# Designing a minibinder against a sunflower heavy metal-associated domain

The site on this heavy metal-associated domain from Helianthus annuus is chemically mixed. A helix intersperses charged side chains with methionine and alanine, and the neighbouring loop and strand expose polar backbone. A binder has to cover the nonpolar surface while replacing the water that polar groups give up. Every structure and ranking here is a prediction of interface quality, untested by experiment.

Target sequence: MLQKKIVINIQTNCEKCRTEAMKAAAKALGVNSVEVQGEDKKRMVVIGEGVDAAALTKLVRKKIKNASLEMVQQL

Starting design, an 89-residue minibinder: NLLEKIRSETEKFGFTQVSLGYPEEKKNRFYFLFFIKELKDGSIARIVFIATIPKDDITPIEVEAVAQAATEKDLKKVEKVAEEVLSKL

Predicted starting complex, target first:
Amino acid sequence: MLQKKIVINIQTNCEKCRTEAMKAAAKALGVNSVEVQGEDKKRMVVIGEGVDAAALTKLVRKKIKNASLEMVQQL
Amino acid sequence: NLLEKIRSETEKFGFTQVSLGYPEEKKNRFYFLFFIKELKDGSIARIVFIATIPKDDITPIEVEAVAQAATEKDLKKVEKVAEEVLSKL
């Protein structure tokens, strides 16, 4: 199965909101890893198989309402 | 340690750990342990364990598990594996 890399912008200073967003992403179907990257920790990087990027972004928005899909890359 | 125990117990059921994750900001004090197993029909069973380490020294570490599988029958089996692992922590 082919893995995808999904990058979601998470522009928040709320540490709890970021934590809850990471936990929500970790529970999404097909996810194999969740990281926060960048010098300002504004990017959530998700790798998985069969992950629905739009559905994932909606889950993250429930915790960080301005979250937006930045990139989807087939690995 | 707890992470090693989770790994060893889960591997007994044929799962393989694919990642260990934690927030870059250690203030959150939690870890993700992702496991997968390819079933005979080619589908993938998954378990993610989420370990939350409280800030105080009094509250015990909380471990939560979420299972995934393509069919309800397989999901119930994977949920039982997750429950068995949790029971041994």

Each round edits the working design and is compared with it. Residues belong to the binder unless marked as the target's.

## Round 1: F34L, I36V

Both edits shrink side chains on the second strand. Phe34 rests against target Ala26, Val31, Asn32 and Ser33, while Ile36 only grazes target Asn32. The variant ranks far worse and is dropped. No reliable pose emerges. Losing the broad aromatic ring is the likelier cause, although the pair cannot be separated.

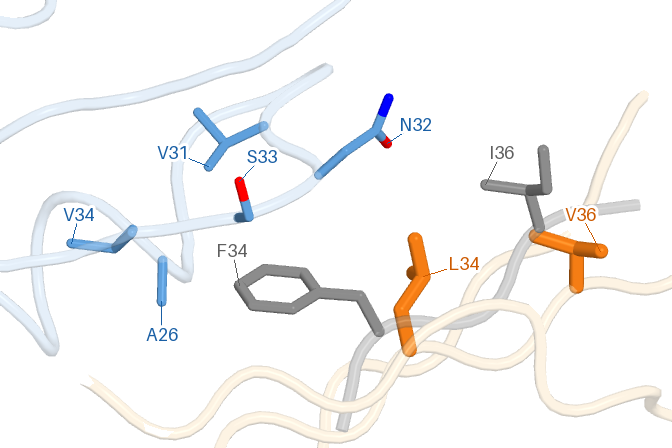
F34L and I36V near target Ala26 and Val31 to Val34, with old side chains in gray, new ones in orange and target residues in blue. Here and below, any dashes link polar atoms that lie close in one sampled model; the description keeps to bonds found in a majority of the models.

## Round 2: I50T

Ile50, on the third strand, lies against target Lys23 and Lys27. The modelled interface deteriorates, so isoleucine stays. Threonine hardly reaches target Lys23, and the salt bridge from Glu64 to target Lys27 disappears. Lysines have long nonpolar stems, which a small polar residue probably supports poorly.

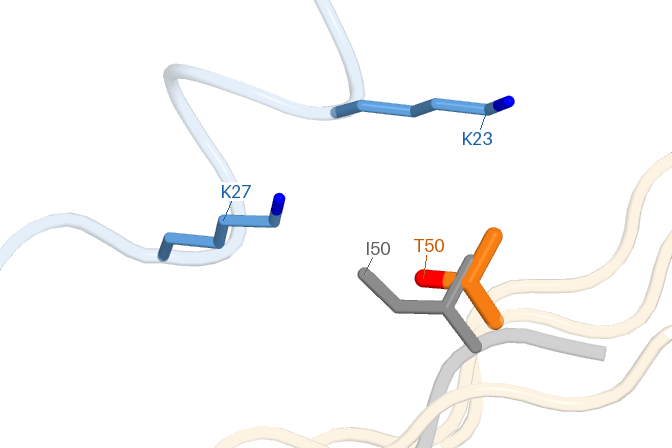
I50T beside target Lys23 and Lys27.

## Round 3: K26S, E83K

Neither Lys26, in the loop after the first strand, nor Glu83, in the second helix, has a lasting target contact. The pair ranks better and enters the working design. Ser26 hydrogen-bonds to target Glu15 through both backbone and side chain, and Glu25 now reaches target Thr19. Lys83 makes no steady contact, so serine is the more plausible contributor, though it is not tested alone.

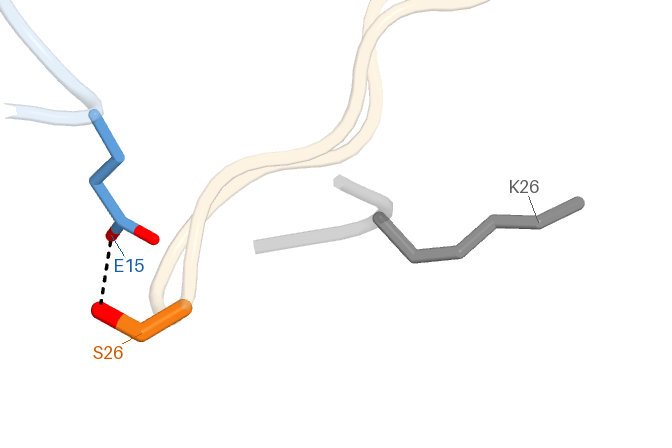
K26S near target Glu15, with the old binder superposed on the new pose.

## Round 4: E25D

Glu25, in the same loop, touches target Glu15 and Thr19 and hydrogen-bonds to the latter. Shortening it gives a better predicted binder, and Asp25 is kept. The contacts are unchanged and do not explain the gain; aspartate may simply hold the loop more steadily.

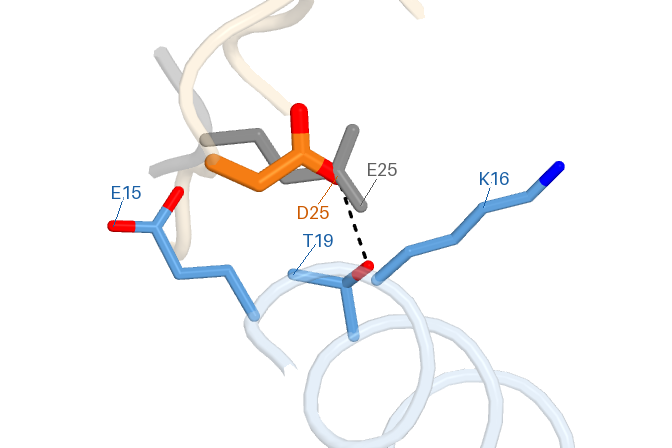
E25D with target Glu15, Lys16 and Thr19.

## Round 5: D25G, F30L, E64I

Asp25 meets target Glu15 and Thr19, Phe30 on the second strand covers target Thr19 and Lys23, and Glu64 on the fourth pairs with target Lys27. The modelled interface deteriorates sharply, and the edits are discarded. Gly25 just brushes target Glu15, Leu30 retains only target Lys23, and Ile64 loses the salt bridge. Any of these losses could contribute.

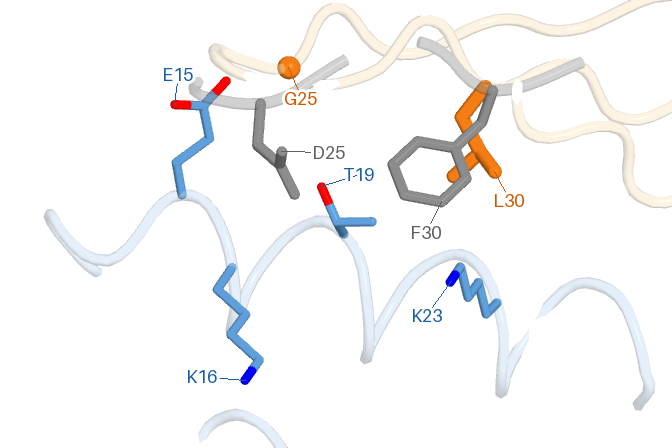
D25G and F30L near target Glu15, Lys16, Thr19 and Lys23.

## Round 6: V48K

Val48, on the third strand, sits against target Ala26. Lysine here makes a much poorer predicted binder, and valine remains. Lys48 hydrogen-bonds to the backbone of target Ala26, Ala28 and Val31, while Gln68 loses its bond to target Gly30. The new bonds probably cannot repay the cost of burying a charge in a snug nonpolar spot.

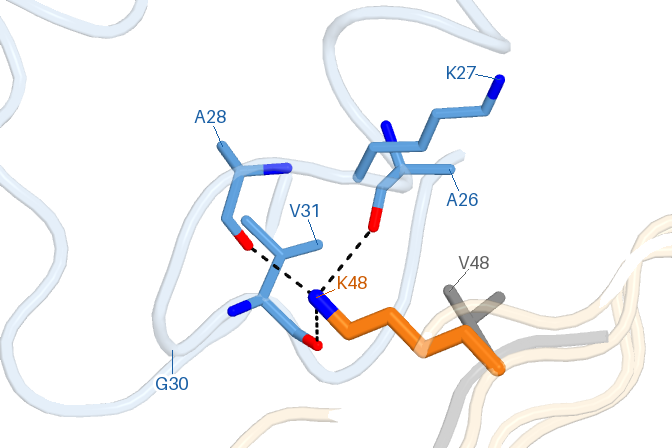
V48K among target Ala26, Lys27, Ala28, Gly30 and Val31.

## Round 7: D25K

This edit reverses the charge of Asp25, which contacts target Glu15 and Thr19. The design ranks far worse and is set aside. Lys25 loses target Thr19 and only skims target Glu15, forming no salt bridge. Local fit seems to count for more than having the opposite charge.

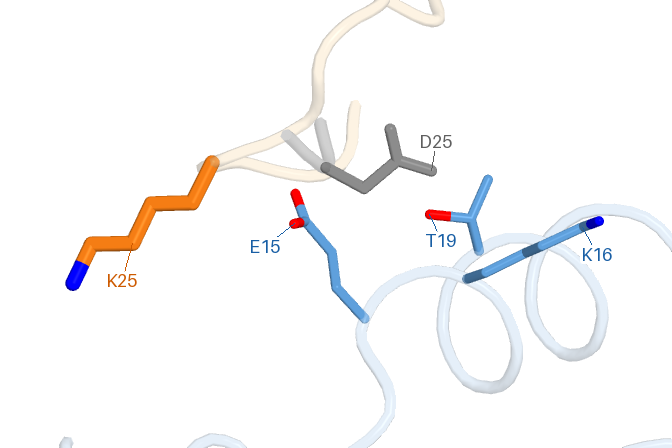
D25K with target Glu15, Lys16 and Thr19.

## Round 8: P23L, Q68E, S87K

Pro23, on the first strand, touches target Met22. Gln68, on the fourth, rests on target Leu29 and hydrogen-bonds to the backbone of target Lys27, Ala28 and Gly30. Ser87, in the second helix, has no steady contact. The modelled interface improves, and all three edits carry forward.

Leu23 spreads across target Arg18, Thr19, Met22, Val36 and Lys41, and the backbone of Glu24 now bonds to target Lys41. Glu68 keeps only target Leu29 and Gly30, and Lys87 stays clear of the interface. Asp25 lets go of target Thr19 and lies near the like charge of target Glu15. Leucine's wider packing plausibly outweighs these costs, but its effect is not isolated.

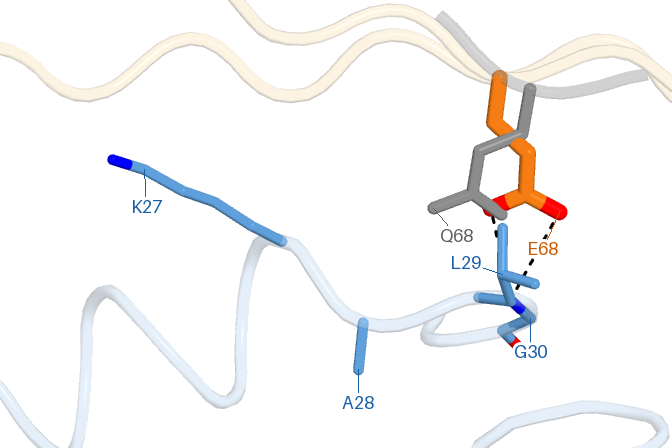
Q68E beside target Lys27, Ala28, Leu29 and Gly30.

## Round 9: R46L, V66Y, E68A

Arg46, on the third strand, touches target Gly30, hydrogen-bonds to target Asn32 and forms a salt bridge with target Glu49. On the fourth strand, Val66 meets target Lys27, and Glu68 holds target Leu29 and Gly30. The result ranks worse and is not retained. Leu46 merely leans on target Asn32, Tyr66 still meets target Lys27, and Ala68 has no lasting contact. Stripping polar partners from the target's loops is the likely cost.

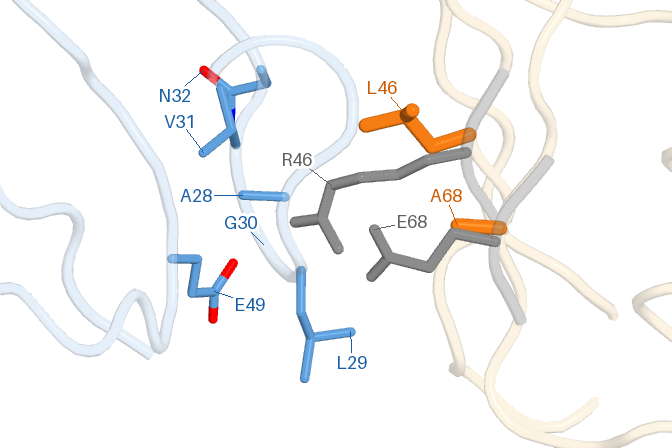
R46L and E68A near target Ala28 to Asn32 and Glu49.

## Round 10: E24Y

Glu24, on the first strand, bonds to target Lys41 through its backbone. The ranking is essentially unchanged, so glutamate stays. Tyr24 preserves the bond and adds packing on that lysine, suggesting that the side chain matters little.

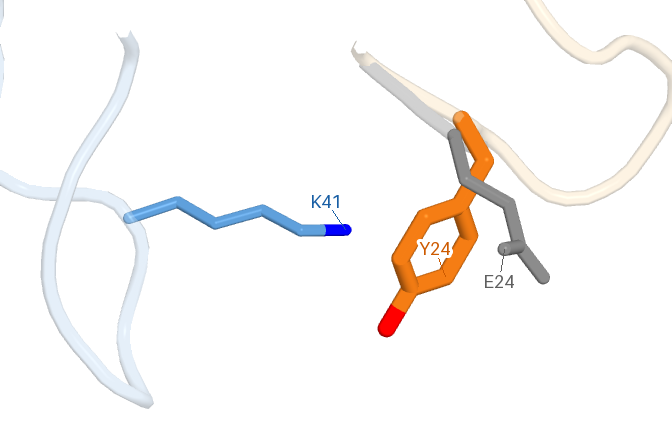
E24Y beside target Lys41.

## Round 11: E64L

Glu64 forms the salt bridge to target Lys27. With leucine, the design is a far poorer predicted binder and is rejected. Leu64 finds no steady partner, and Val18 slips off target Asn32. This single edit points to the charge pair as important, and suggests that E64I contributed to the drop in round 5.

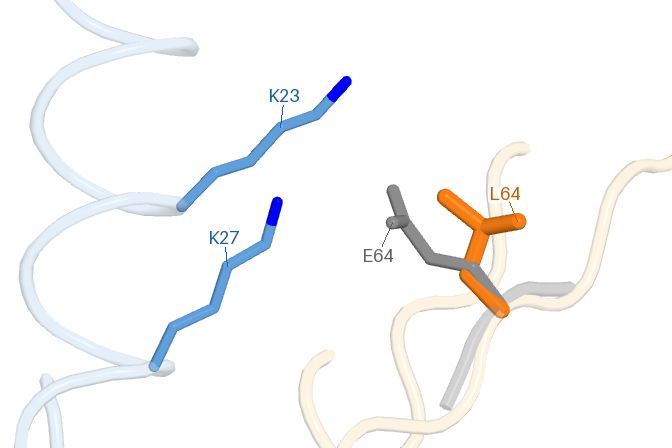
E64L near target Lys23 and Lys27.

## Round 12: S19H, E24Q, F30H

Ser19, on the first strand, bonds to the backbone of target Asn32 and touches target Ser33. Glu24 bonds to target Lys41, and Phe30 covers target Thr19 and Lys23. The modelled interface is about as good as before, and the working design stands. His19 trades its bond for packing on target Ser33 and Glu35, Gln24 keeps the backbone bond, and His30 retains target Thr19, to which Asp25 bonds again. Gains and losses may cancel.

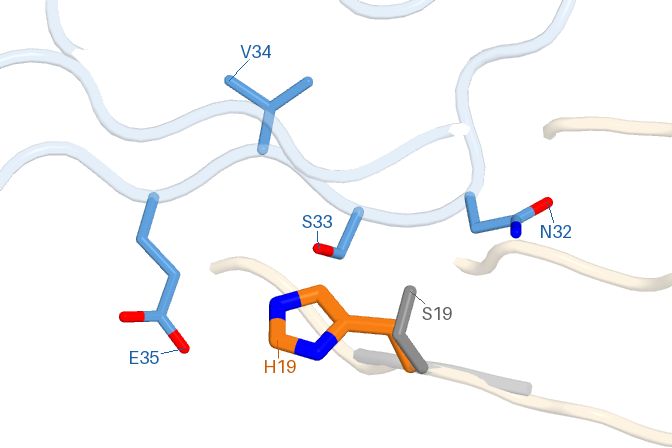
S19H along target Asn32, Ser33, Val34 and Glu35.

## Round 13: R46K, E68R

Arg46 links target Gly30, Asn32 and Glu49, while Glu68 contacts target Leu29 and Gly30. This pair ranks worse and is dropped. Lys46 hydrogen-bonds to target Gly30 and Asn32 but misses the salt bridge, and Arg68 shifts its bond to the backbone of target Lys27. Arginine's broad head may span the partners of position 46 better, though the charge reversal at 68 could also be responsible.

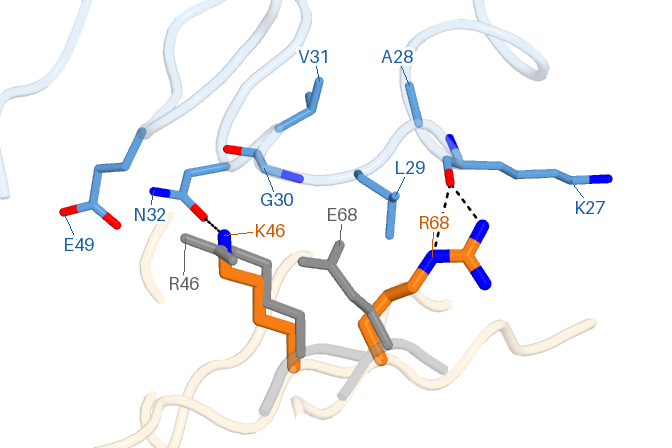
R46K and E68R near target Lys27 to Asn32 and Glu49.

## Round 14: F32M, I50W

Phe32, on the second strand, covers target Met22, Lys23 and Ala26, and Ile50 meets target Lys23 and Lys27. The variant is a poorer predicted binder, so both originals stay. Met32 gives up target Lys23. Trp50 reaches target Thr19, Met22, Lys23 and Ala26 but leaves target Lys27, and Leu23 loses some packing. The bulky ring may disturb the fit of its neighbours.

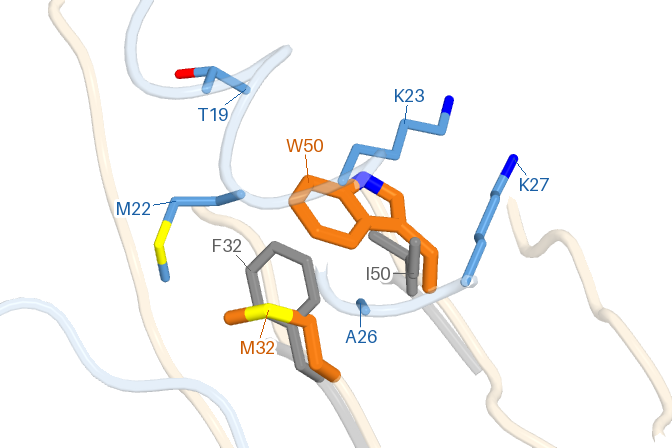
I50W and F32M against target Thr19, Met22, Lys23, Ala26 and Lys27.

## Round 15: S26Y, T52W

Ser26 bonds to target Glu15 through backbone and side chain, whereas Thr52, on the third strand, scarcely touches target Lys23. The modelled interface deteriorates, and neither edit is adopted. Tyr26 keeps only the backbone bond, and Trp52 has no steady contact. Losing serine's well-placed hydroxyl is one plausible cause.

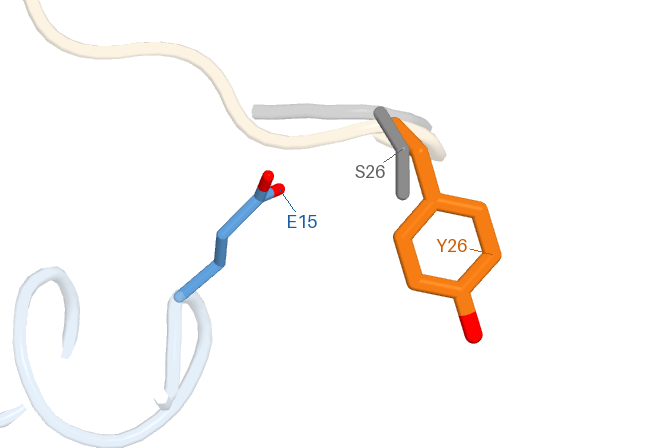
S26Y beside target Glu15.

## Round 16: L23R, E24Q, F32Y

Leu23 fills the patch around target Met22 and Val36, Glu24 bonds to target Lys41, and Phe32 covers target Met22, Lys23 and Ala26. The combination ranks far worse and is discarded. No dependable pose is found. Gln24 appeared tolerable in round 12, so suspicion falls on placing a charge near target Arg18 and Lys41, burying a tyrosine hydroxyl, or both.

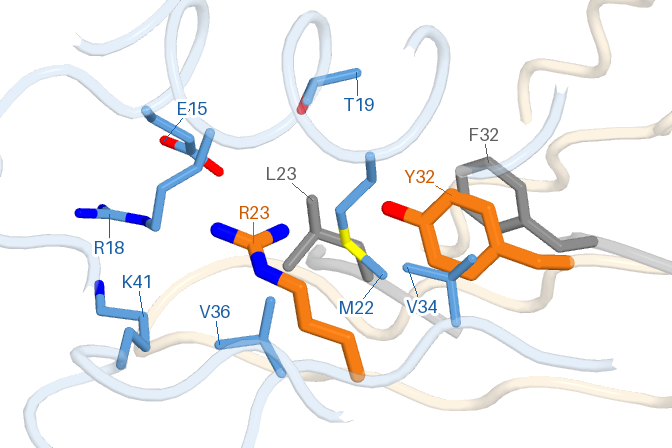
L23R and F32Y near target Glu15, Arg18, Thr19, Met22, Val34, Val36 and Lys41.

## Round 17: E24D

Glu24 again offers only its backbone to target Lys41. Aspartate ranks about level with it, and the working design is unchanged. Asp24 keeps the bond and adds a salt bridge to that lysine, which may be too exposed to water to help.

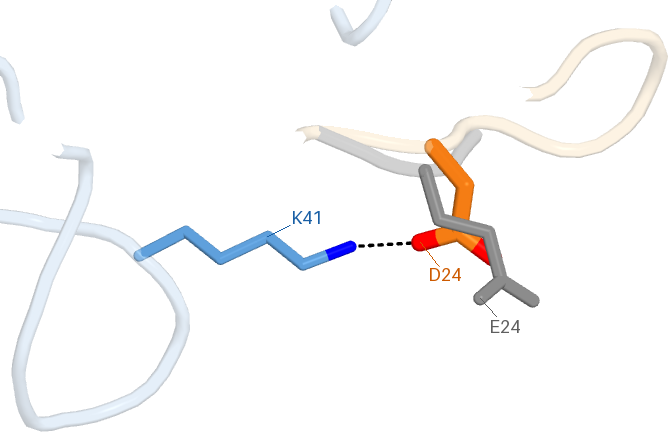
E24D beside target Lys41.

## Round 18: S19Q, F32Q

Ser19 contacts target Asn32 and Ser33, and Phe32 lies over target Met22, Lys23 and Ala26. The glutamines give a poorer predicted binder and are not kept. Gln19 finds hydrogen bonds to target Ser33 and the backbone of target Val34, but Gln32 touches only target Met22. Reduced nonpolar cover of the helix is the likelier explanation.

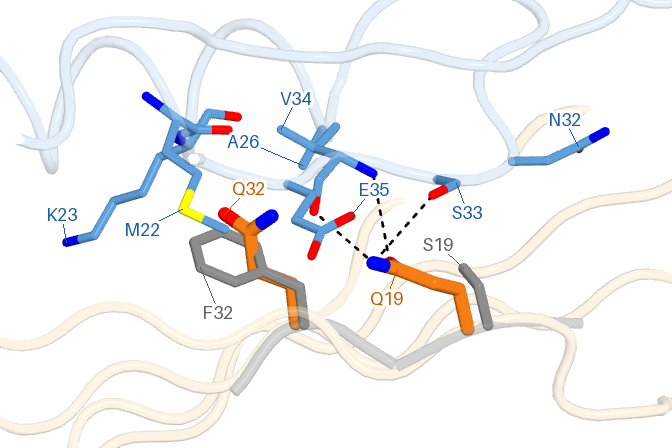
F32Q and S19Q near target Met22, Lys23, Ala26 and Asn32 to Glu35.

## Round 19: D25K, S26Q, F30T

Asp25 sits against target Glu15, Ser26 hydrogen-bonds to it, and Phe30 covers target Thr19 and Lys23. The variant ranks worse, leaving the working design in place. Unlike in round 7, Lys25 packs on target Glu15 and Thr19 and bonds to the threonine. However, Gln26 retains only the backbone bond and Thr30 loses contact, so the decline cannot be assigned to lysine alone.

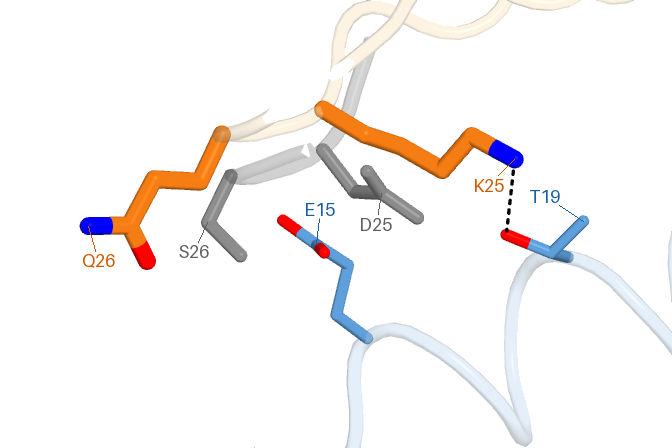
D25K and S26Q with target Glu15 and Thr19.

## The final design

The best design comes from round 8 and carries P23L, E25D, K26S, Q68E, E83K and S87K. It ranks far better than the start, and its interface is predicted with confidence.

Final sequence: NLLEKIRSETEKFGFTQVSLGYLEDSKNRFYFLFFIKELKDGSIARIVFIATIPKDDITPIEVEAVAEAATEKDLKKVEKVAKEVLKKL

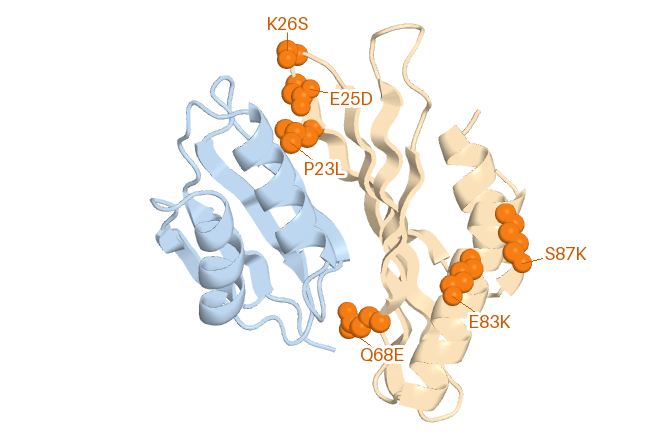
The final complex, with the target in pale blue, the binder in pale orange and side chains that differ from the start as orange spheres.

## What this target wants

The predictions favor a nonpolar sheet face laid over the target's helix and adjoining strand. Single edits support Val48 against target Ala26 and Ile50 against the stems of target Lys23 and Lys27. Grouped edits suggest leucine at 23 and phenylalanine at 32 and 34.

Around that face, they favor specific polar partners. The clearest are Glu64, paired with target Lys27, and aspartate at loop position 25. Less directly supported are Ser26 for target Glu15, Arg46 for target Asn32 and Glu49, and a hydrogen-bonding residue at 68 for the backbone near target Gly30. Position 24 works through its backbone and accepts varied side chains.

The models argue against a charge at 48, a small polar residue at 50, a nonpolar one at 64 and lysine at 25. Extra contacts alone do not ensure a better predicted binder, especially when they come at the expense of close nonpolar packing.